# A nanobody on the helical face of a glycosyl hydrolase 108 protein

The binder, a 120-residue nanobody, covered a largely helical surface of a glycosyl hydrolase 108 family protein from Rhizorhabdus sp., where hydrophobic side chains lay beside charged ones. All structures and binding outcomes here were computed, not measured.

Target sequence: MKTPFEQAVRYITRWEGVYSGDPADNGNWTGGKRGVGQLVGSQYGVTPAAIAGLRGIPVGSVTIETIRSITLEEAAKLALENYYLRPRLDMLPWNAVTASIMDFGWGAGPVQAIKLLQRMLDTADDGIMGPATAGAFRGLVTTQGVHFVAGAWWTIRDSFYELIIGKNPSNAKYEKGWDNRSRYFTPGDGEGWWAWFHA

Starting nanobody: EVQLVESGGGLVQAGGSLRLSCAASGFNFGLARFTWYRQAPGKEREWVAAIRFFGITEYADSVKGRFTISRDNSKNTVYLQMNSLKPEDTAVYYCNVRPIELDESQVDYWGQGTQVTVSS

The two are predicted to dock like this:
Amino acid sequence: MKTPFEQAVRYITRWEGVYSGDPADNGNWTGGKRGVGQLVGSQYGVTPAAIAGLRGIPVGSVTIETIRSITLEEAAKLALENYYLRPRLDMLPWNAVTASIMDFGWGAGPVQAIKLLQRMLDTADDGIMGPATAGAFRGLVTTQGVHFVAGAWWTIRDSFYELIIGKNPSNAKYEKGWDNRSRYFTPGDGEGWWAWFHA
Amino acid sequence: EVQLVESGGGLVQAGGSLRLSCAASGFNFGLARFTWYRQAPGKEREWVAAIRFFGITEYADSVKGRFTISRDNSKNTVYLQMNSLKPEDTAVYYCNVRPIELDESQVDYWGQGTQVTVSS
Repeated sequence: MKTPFEQAVRYITRWEGVYSGDPADNGNWTGGKRGVGQLVGSQYGVTPAAIAGLRGIPVGSVTIETIRSITLEEAAKLALENYYLRPRLDMLPWNAVTASIMDFGWGAGPVQAIKLLQRMLDTADDGIMGPATAGAFRGLVTTQGVHFVAGAWWTIRDSFYELIIGKNPSNAKYEKGWDNRSRYFTPGDGEGWWAWFHA
Repeated sequence: EVQLVESGGGLVQAGGSLRLSCAASGFNFGLARFTWYRQAPGKEREWVAAIRFFGITEYADSVKGRFTISRDNSKNTVYLQMNSLKPEDTAVYYCNVRPIELDESQVDYWGQGTQVTVSS
């Protein structure tokens, strides 16, 4: 079975571009907001603020060359910290469902991912990982198996994307990509991810 | 507006059967936990059975093996099949729903109740 770090690397190579200089993205500016500071871009989804923090340098010293020098290893360390360790997904057994929860939290935020997980488990839904949530998840996996729980989680993910399309119809252009991303973590529907993950 | 309407209650002899229905509207029926509660005169409301959106059912010890909770998503209806009824099953039965909210706080909603009377 692949590790959380290996999943982070695969996530970045599958879903993130290398360099992005989109001026509309707040995260591409050294000031953290469109038009504030310098437009230097991001690489592997890593922002000027994130790489400045990781390397211990002032964000104002970050250039396009700094951004283009970001390695896949640095990006994976930041992803692991922000989307696995800090949200405490390490309290969950590591399996395909947990990998999908981590992936969902990348797009929708880790707090939202934990809230939806808690609602699926019928536990307190405060968005904070704790022993009750982790115990309920472990119990469900033990009694129903990873395949069943993956299907339930996929249903929640898909329903969330349908909700945000309903609230803002301009998101409809992303519907196919979001549905594919939800199915990516299920047996038989992914681009070989399930086999890779379990190898 | 969330609405739950229970039906199917009535008078039945001990050992008989009834099927309660809970017709639901005003929320995403497929993304909800449903629970049956009951309240006998002079007693506190008692949890009876629950069904989650992924189909896992749970039962109070007093009704296990006799009652079956189920749902029909095409009719937006939850059922409670009650077999081998006993006089102590006499109560008002209430349908409760907790919709899975995807971006808001969760809230429980209640139906009006349906009377079940089991004669000896």

Numbering is sequential along each chain, not by an antibody scheme. Each variant was made from, and compared with, the parent sequence, meaning the best design up to that point.

## The D122 loop and the hydrophobic patches

With R33F+E58D+R98K, the binder was predicted to bind less tightly than the parent sequence. Its R33 in CDR1 and R98 in CDR3 had both formed salt bridges with target D122, while E58 had no steady contact. The variant could not be placed reliably, but phenylalanine cannot form a salt bridge, which may have contributed.

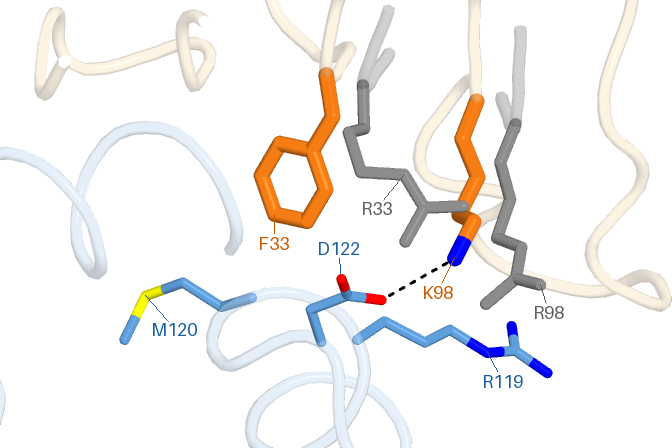
R33F and R98K near target R119, M120 and D122, with old side chains gray, new ones orange and target residues blue. The close-ups each come from a single predicted structure, whose polar contacts are dashed; the text follows the consensus of the predictions, so the two can differ.

R33F+F54E raised the flag of a large predicted affinity loss. The binder's F54, in CDR2, had rested against target M120, L140 and F148. No dependable pose emerged; giving up both an aromatic contact and the R33 salt bridge was plausibly too much in this background.

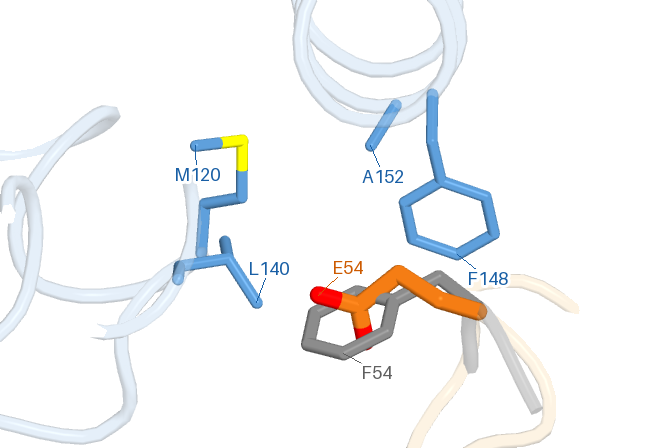
F54E, laid onto the earlier pose, beside target M120, L140, F148 and A152.

With R33F+L102G, the binder likely ranked far below the parent sequence. Its CDR3 residue L102 had covered target L116, S159, F160 and L163 and made a backbone hydrogen bond to Q112. The pose became uncertain, perhaps partly because glycine left that patch bare.

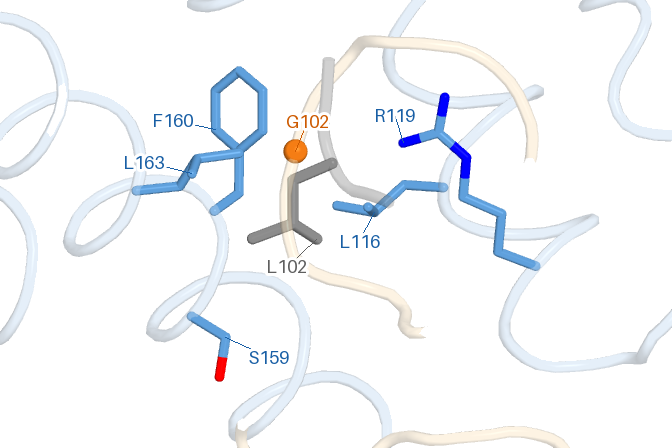
L102G near target L116, R119, S159, F160 and L163.

In terms of predicted binding, I56L+I100L+L102K was a long step backward. Binder I56 had touched target Q144, and I100 had lain against R119 and I156. Lysine at 102 brought charge to a mostly hydrophobic site, but without a trustworthy pose no single swap could be blamed.

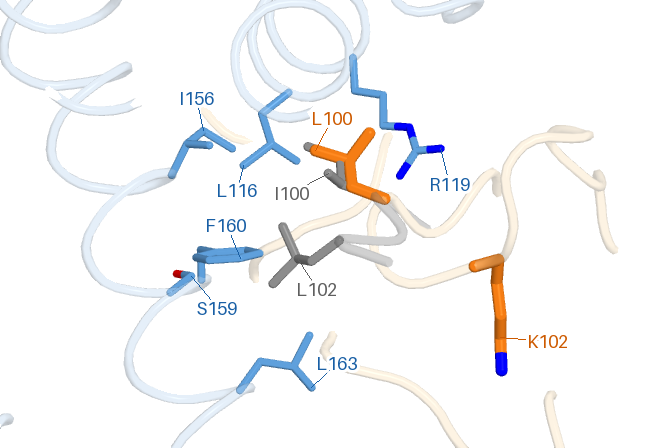
L102K and I100L, laid onto the earlier pose, with target L116, R119, I156, S159, F160 and L163.

## CDR3 and the helix carrying F160

With E101V+S105D, the binder appeared in the prediction to bind more tightly, and this became the parent sequence. Binder E101 had offered a backbone hydrogen bond to target R119, whereas V101 settled against I156, S159, F160 and L163. Binder S105 had only grazed R119, while D105 formed a salt bridge with target K115. Both swaps looked chemically suitable, though their contributions were not separated.

Neighboring binder contacts shifted too. R52 gained a salt bridge to target D122 as R98 lost its own, I100 gained a backbone bond to R119, and L102 let go of Q112 and S159.

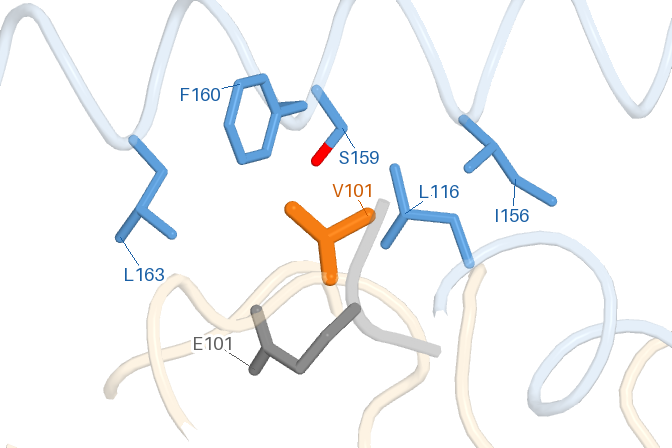
E101V, with the old binder laid onto the new pose, against target L116, I156, S159, F160 and L163.

## CDR2 and the surface around M120

R52I+F53L flagged a possible large loss of affinity in the model. Isoleucine could not keep the salt bridge from binder R52 to target D122, and leucine replaced the ring that had lain on target M120 and A152. Either might explain why no convincing pose was found.

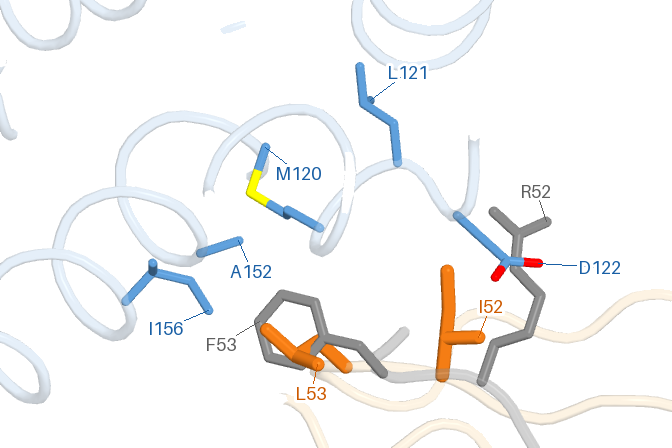
F53L and R52I near target M120, L121, D122, A152 and I156.

With F54L+I100P+V101L, the binder was expected to rank far below the parent sequence. Binder F54 had contacted target M120, L140, F148 and A152, while I100 and V101 lay side by side on I156. The pose was unresolved. Proline constrains the backbone and lacks an amide hydrogen, so it may have disturbed the stretch bonded to target R119.

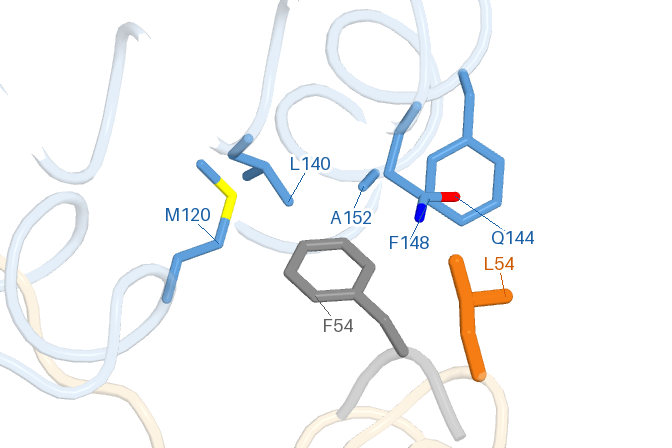
F54L, laid onto the earlier pose, with target M120, L140, Q144, F148 and A152.

For computed binding, R33F+F54E+L102G was an improvement, and all three swaps were carried forward. Binder F33 traded the salt bridge for packing against target M120 and D122. E54 left M120 and A152 and lay along L140, Q144 and F148. G102 lost the backbone bond that L102 had by then made to R119, and only brushed L163.

Elsewhere in the binder, F53 reached target F148, R98 recovered its salt bridge to D122, and Q106 met D125. Meanwhile R52 loosened from D122, I100 lost its backbone bond to R119, and D103 left L163.

These same swaps had appeared in losing variants of the starting design. One inference is that V101 now covered much of the patch once held by L102, making the leucine dispensable, though the three swaps may also have needed each other.

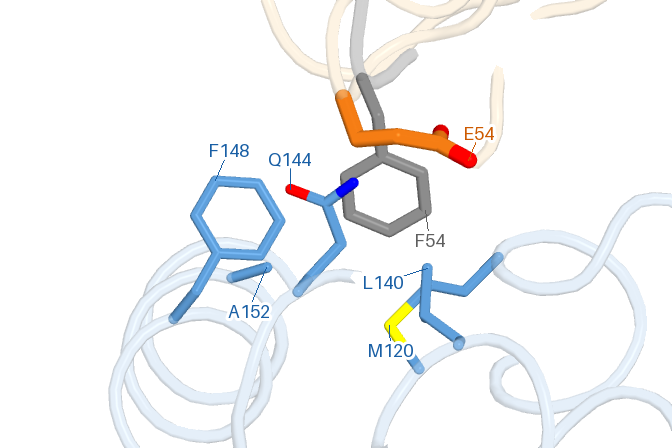
F54E beside target M120, L140, Q144, F148 and A152.

## Contacts around D122 and R119

With R98K, the binder was modelled as binding more tightly, and the swap entered the parent sequence. Lysine kept the salt bridge to target D122, while binder E104 gained one to K115 and Q106 lost its hydrogen bond and packing with D125. Since the charge was unchanged, the shorter side chain may have let CDR3 sit more favorably. Tested alone here, the swap fared better than the earlier combination containing it.

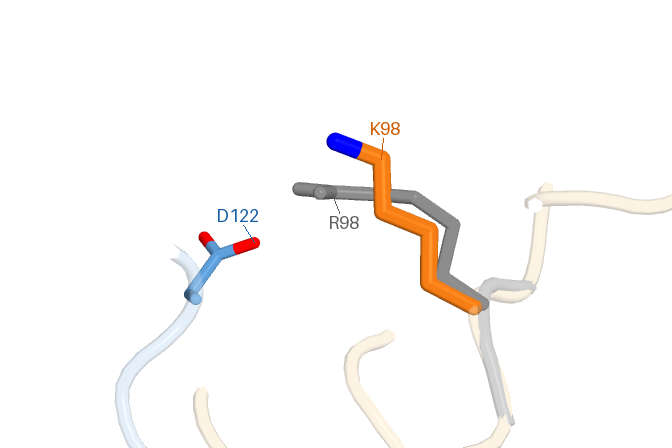
R98K beside target D122.

R52V+P99E+G102S carried a warning of sharply lower predicted affinity. All three binder positions had been marginal: R52 near target L121 and D122, P99 near R119, and G102 near R119 and L163. Those faint contacts did not explain the result, and the variant had no reliable pose.

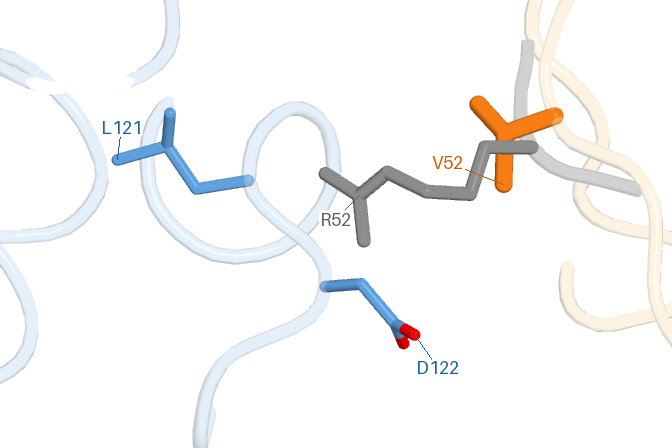
R52V, laid onto the earlier pose, near target L121 and D122.

With I100L, the binder probably ranked far beneath the parent sequence. Leucine still lay against target M120 and I156 but lost isoleucine's contact with R119. The two are isomers, so the site seemed to care about shape, perhaps the branch close to the backbone.

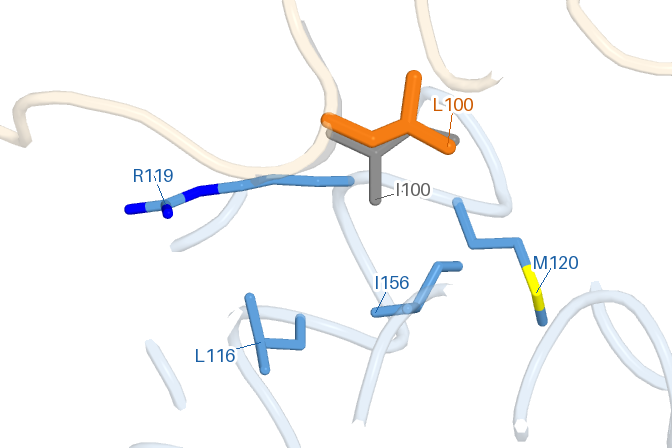
I100L among target L116, R119, M120 and I156.

## The F160 patch and the edges of the site

In predicted binding, F33R+V101A was a major setback. The binder lost the ring lying on target M120 and D122, and alanine offered less to I156, S159, F160 and L163. Although arginine at 33 had earlier coexisted with V101, this pair gave no credible pose.

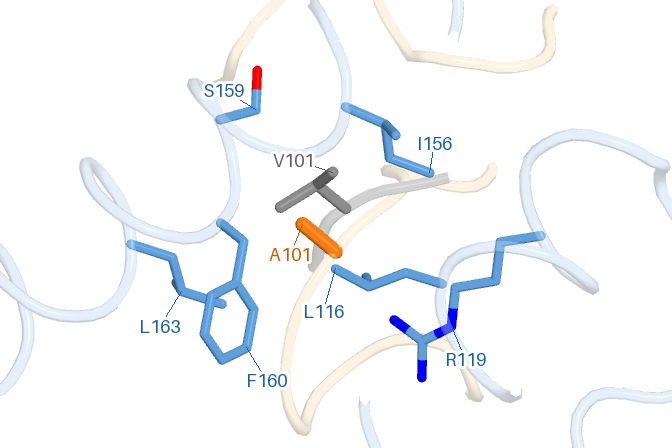
V101A near target L116, R119, I156, S159, F160 and L163.

With F53L+V101L+D103E, the binder was predicted to bind much less tightly. Its F53 had spanned target M120, L140, F148 and A152, V101 had occupied the F160 patch, and D103 had scarcely reached R119. The pose was uncertain, but the leucines may have fitted poorly despite being hydrophobic.

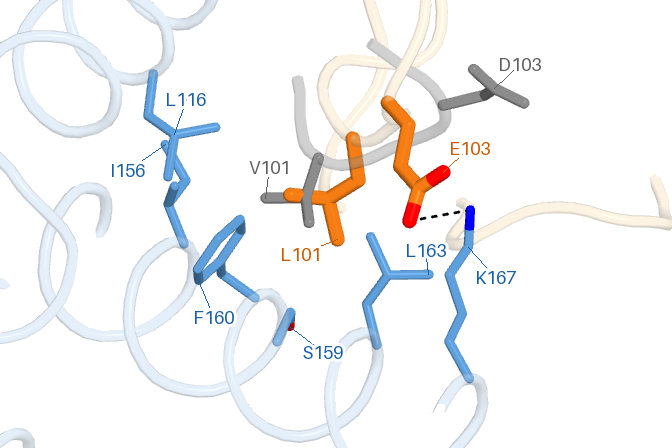
V101L and D103E near target L116, I156, S159, F160, L163 and K167.

V101D flagged a steep drop in computed affinity and left no secure pose. It put a carboxylate where binder V101 had met target I156, S159, F160 and L163, where shedding water would probably be costly. The starting design had tolerated glutamate at 101, but with L102 covering the patch.

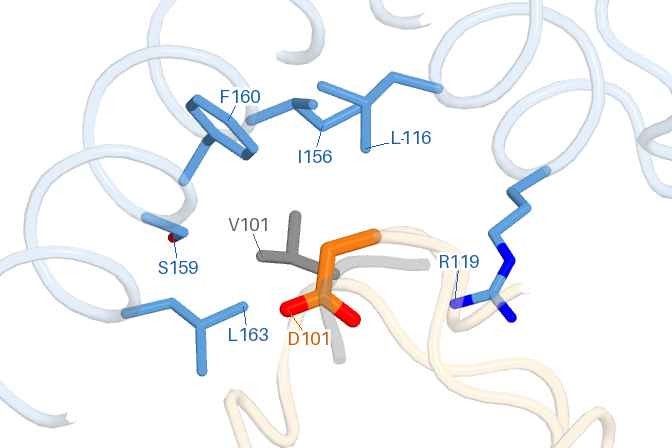
V101D, laid onto the earlier pose, with target L116, R119, I156, S159, F160 and L163.

With R52T, the binder likely fell far below the parent sequence and could not be positioned dependably. Binder R52 had only skimmed target L121 and D122, so its contacts did not account for this. It may have supplied useful charge near D122 or supported CDR2.

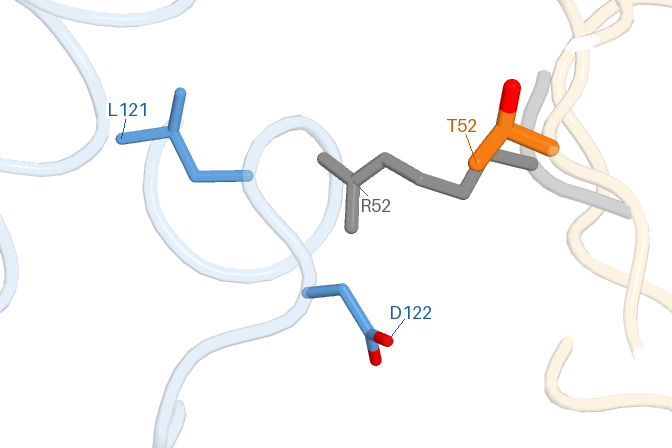
R52T, laid onto the earlier pose, near target L121 and D122.

## What the target surface wants

The best design carried R33F+F54E+R98K+E101V+L102G+S105D. It was predicted to bind far better than the start, with moderate confidence in the interface.

Final nanobody: EVQLVESGGGLVQAGGSLRLSCAASGFNFGLAFFTWYRQAPGKEREWVAAIRFEGITEYADSVKGRFTISRDNSKNTVYLQMNSLKPEDTAVYYCNVKPIVGDEDQVDYWGQGTQVTVSS

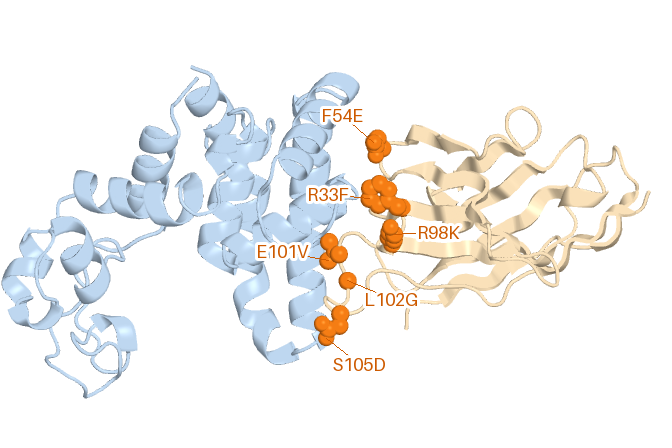
The final complex, with the target pale blue, the binder pale orange and side chains that differ from the start as orange spheres.

The predictions favored hydrophobic cover of two neighboring target patches. Around M120 and F148, this came from aromatic F33 and F53 of the binder, with E54 alongside. From R119 and I156 across to F160 and L163, it came from beta-branched I100 and V101, followed by glycine at 102. Binder L31 added packing on target T155 and I156, and N28 a hydrogen bond to S159, though neither was varied.

At the edges, the predictions favored complementary charge: binder K98 against target D122, E104 against K115, and arginine retained at 52. They argued against leucine at 100, aspartate at 101 and threonine at 52, each tested alone. Leucine at 53 or 101 and alanine at 101 were disfavored only in combinations, a weaker warning, since swaps that lost in one background formed part of a predicted gain in another.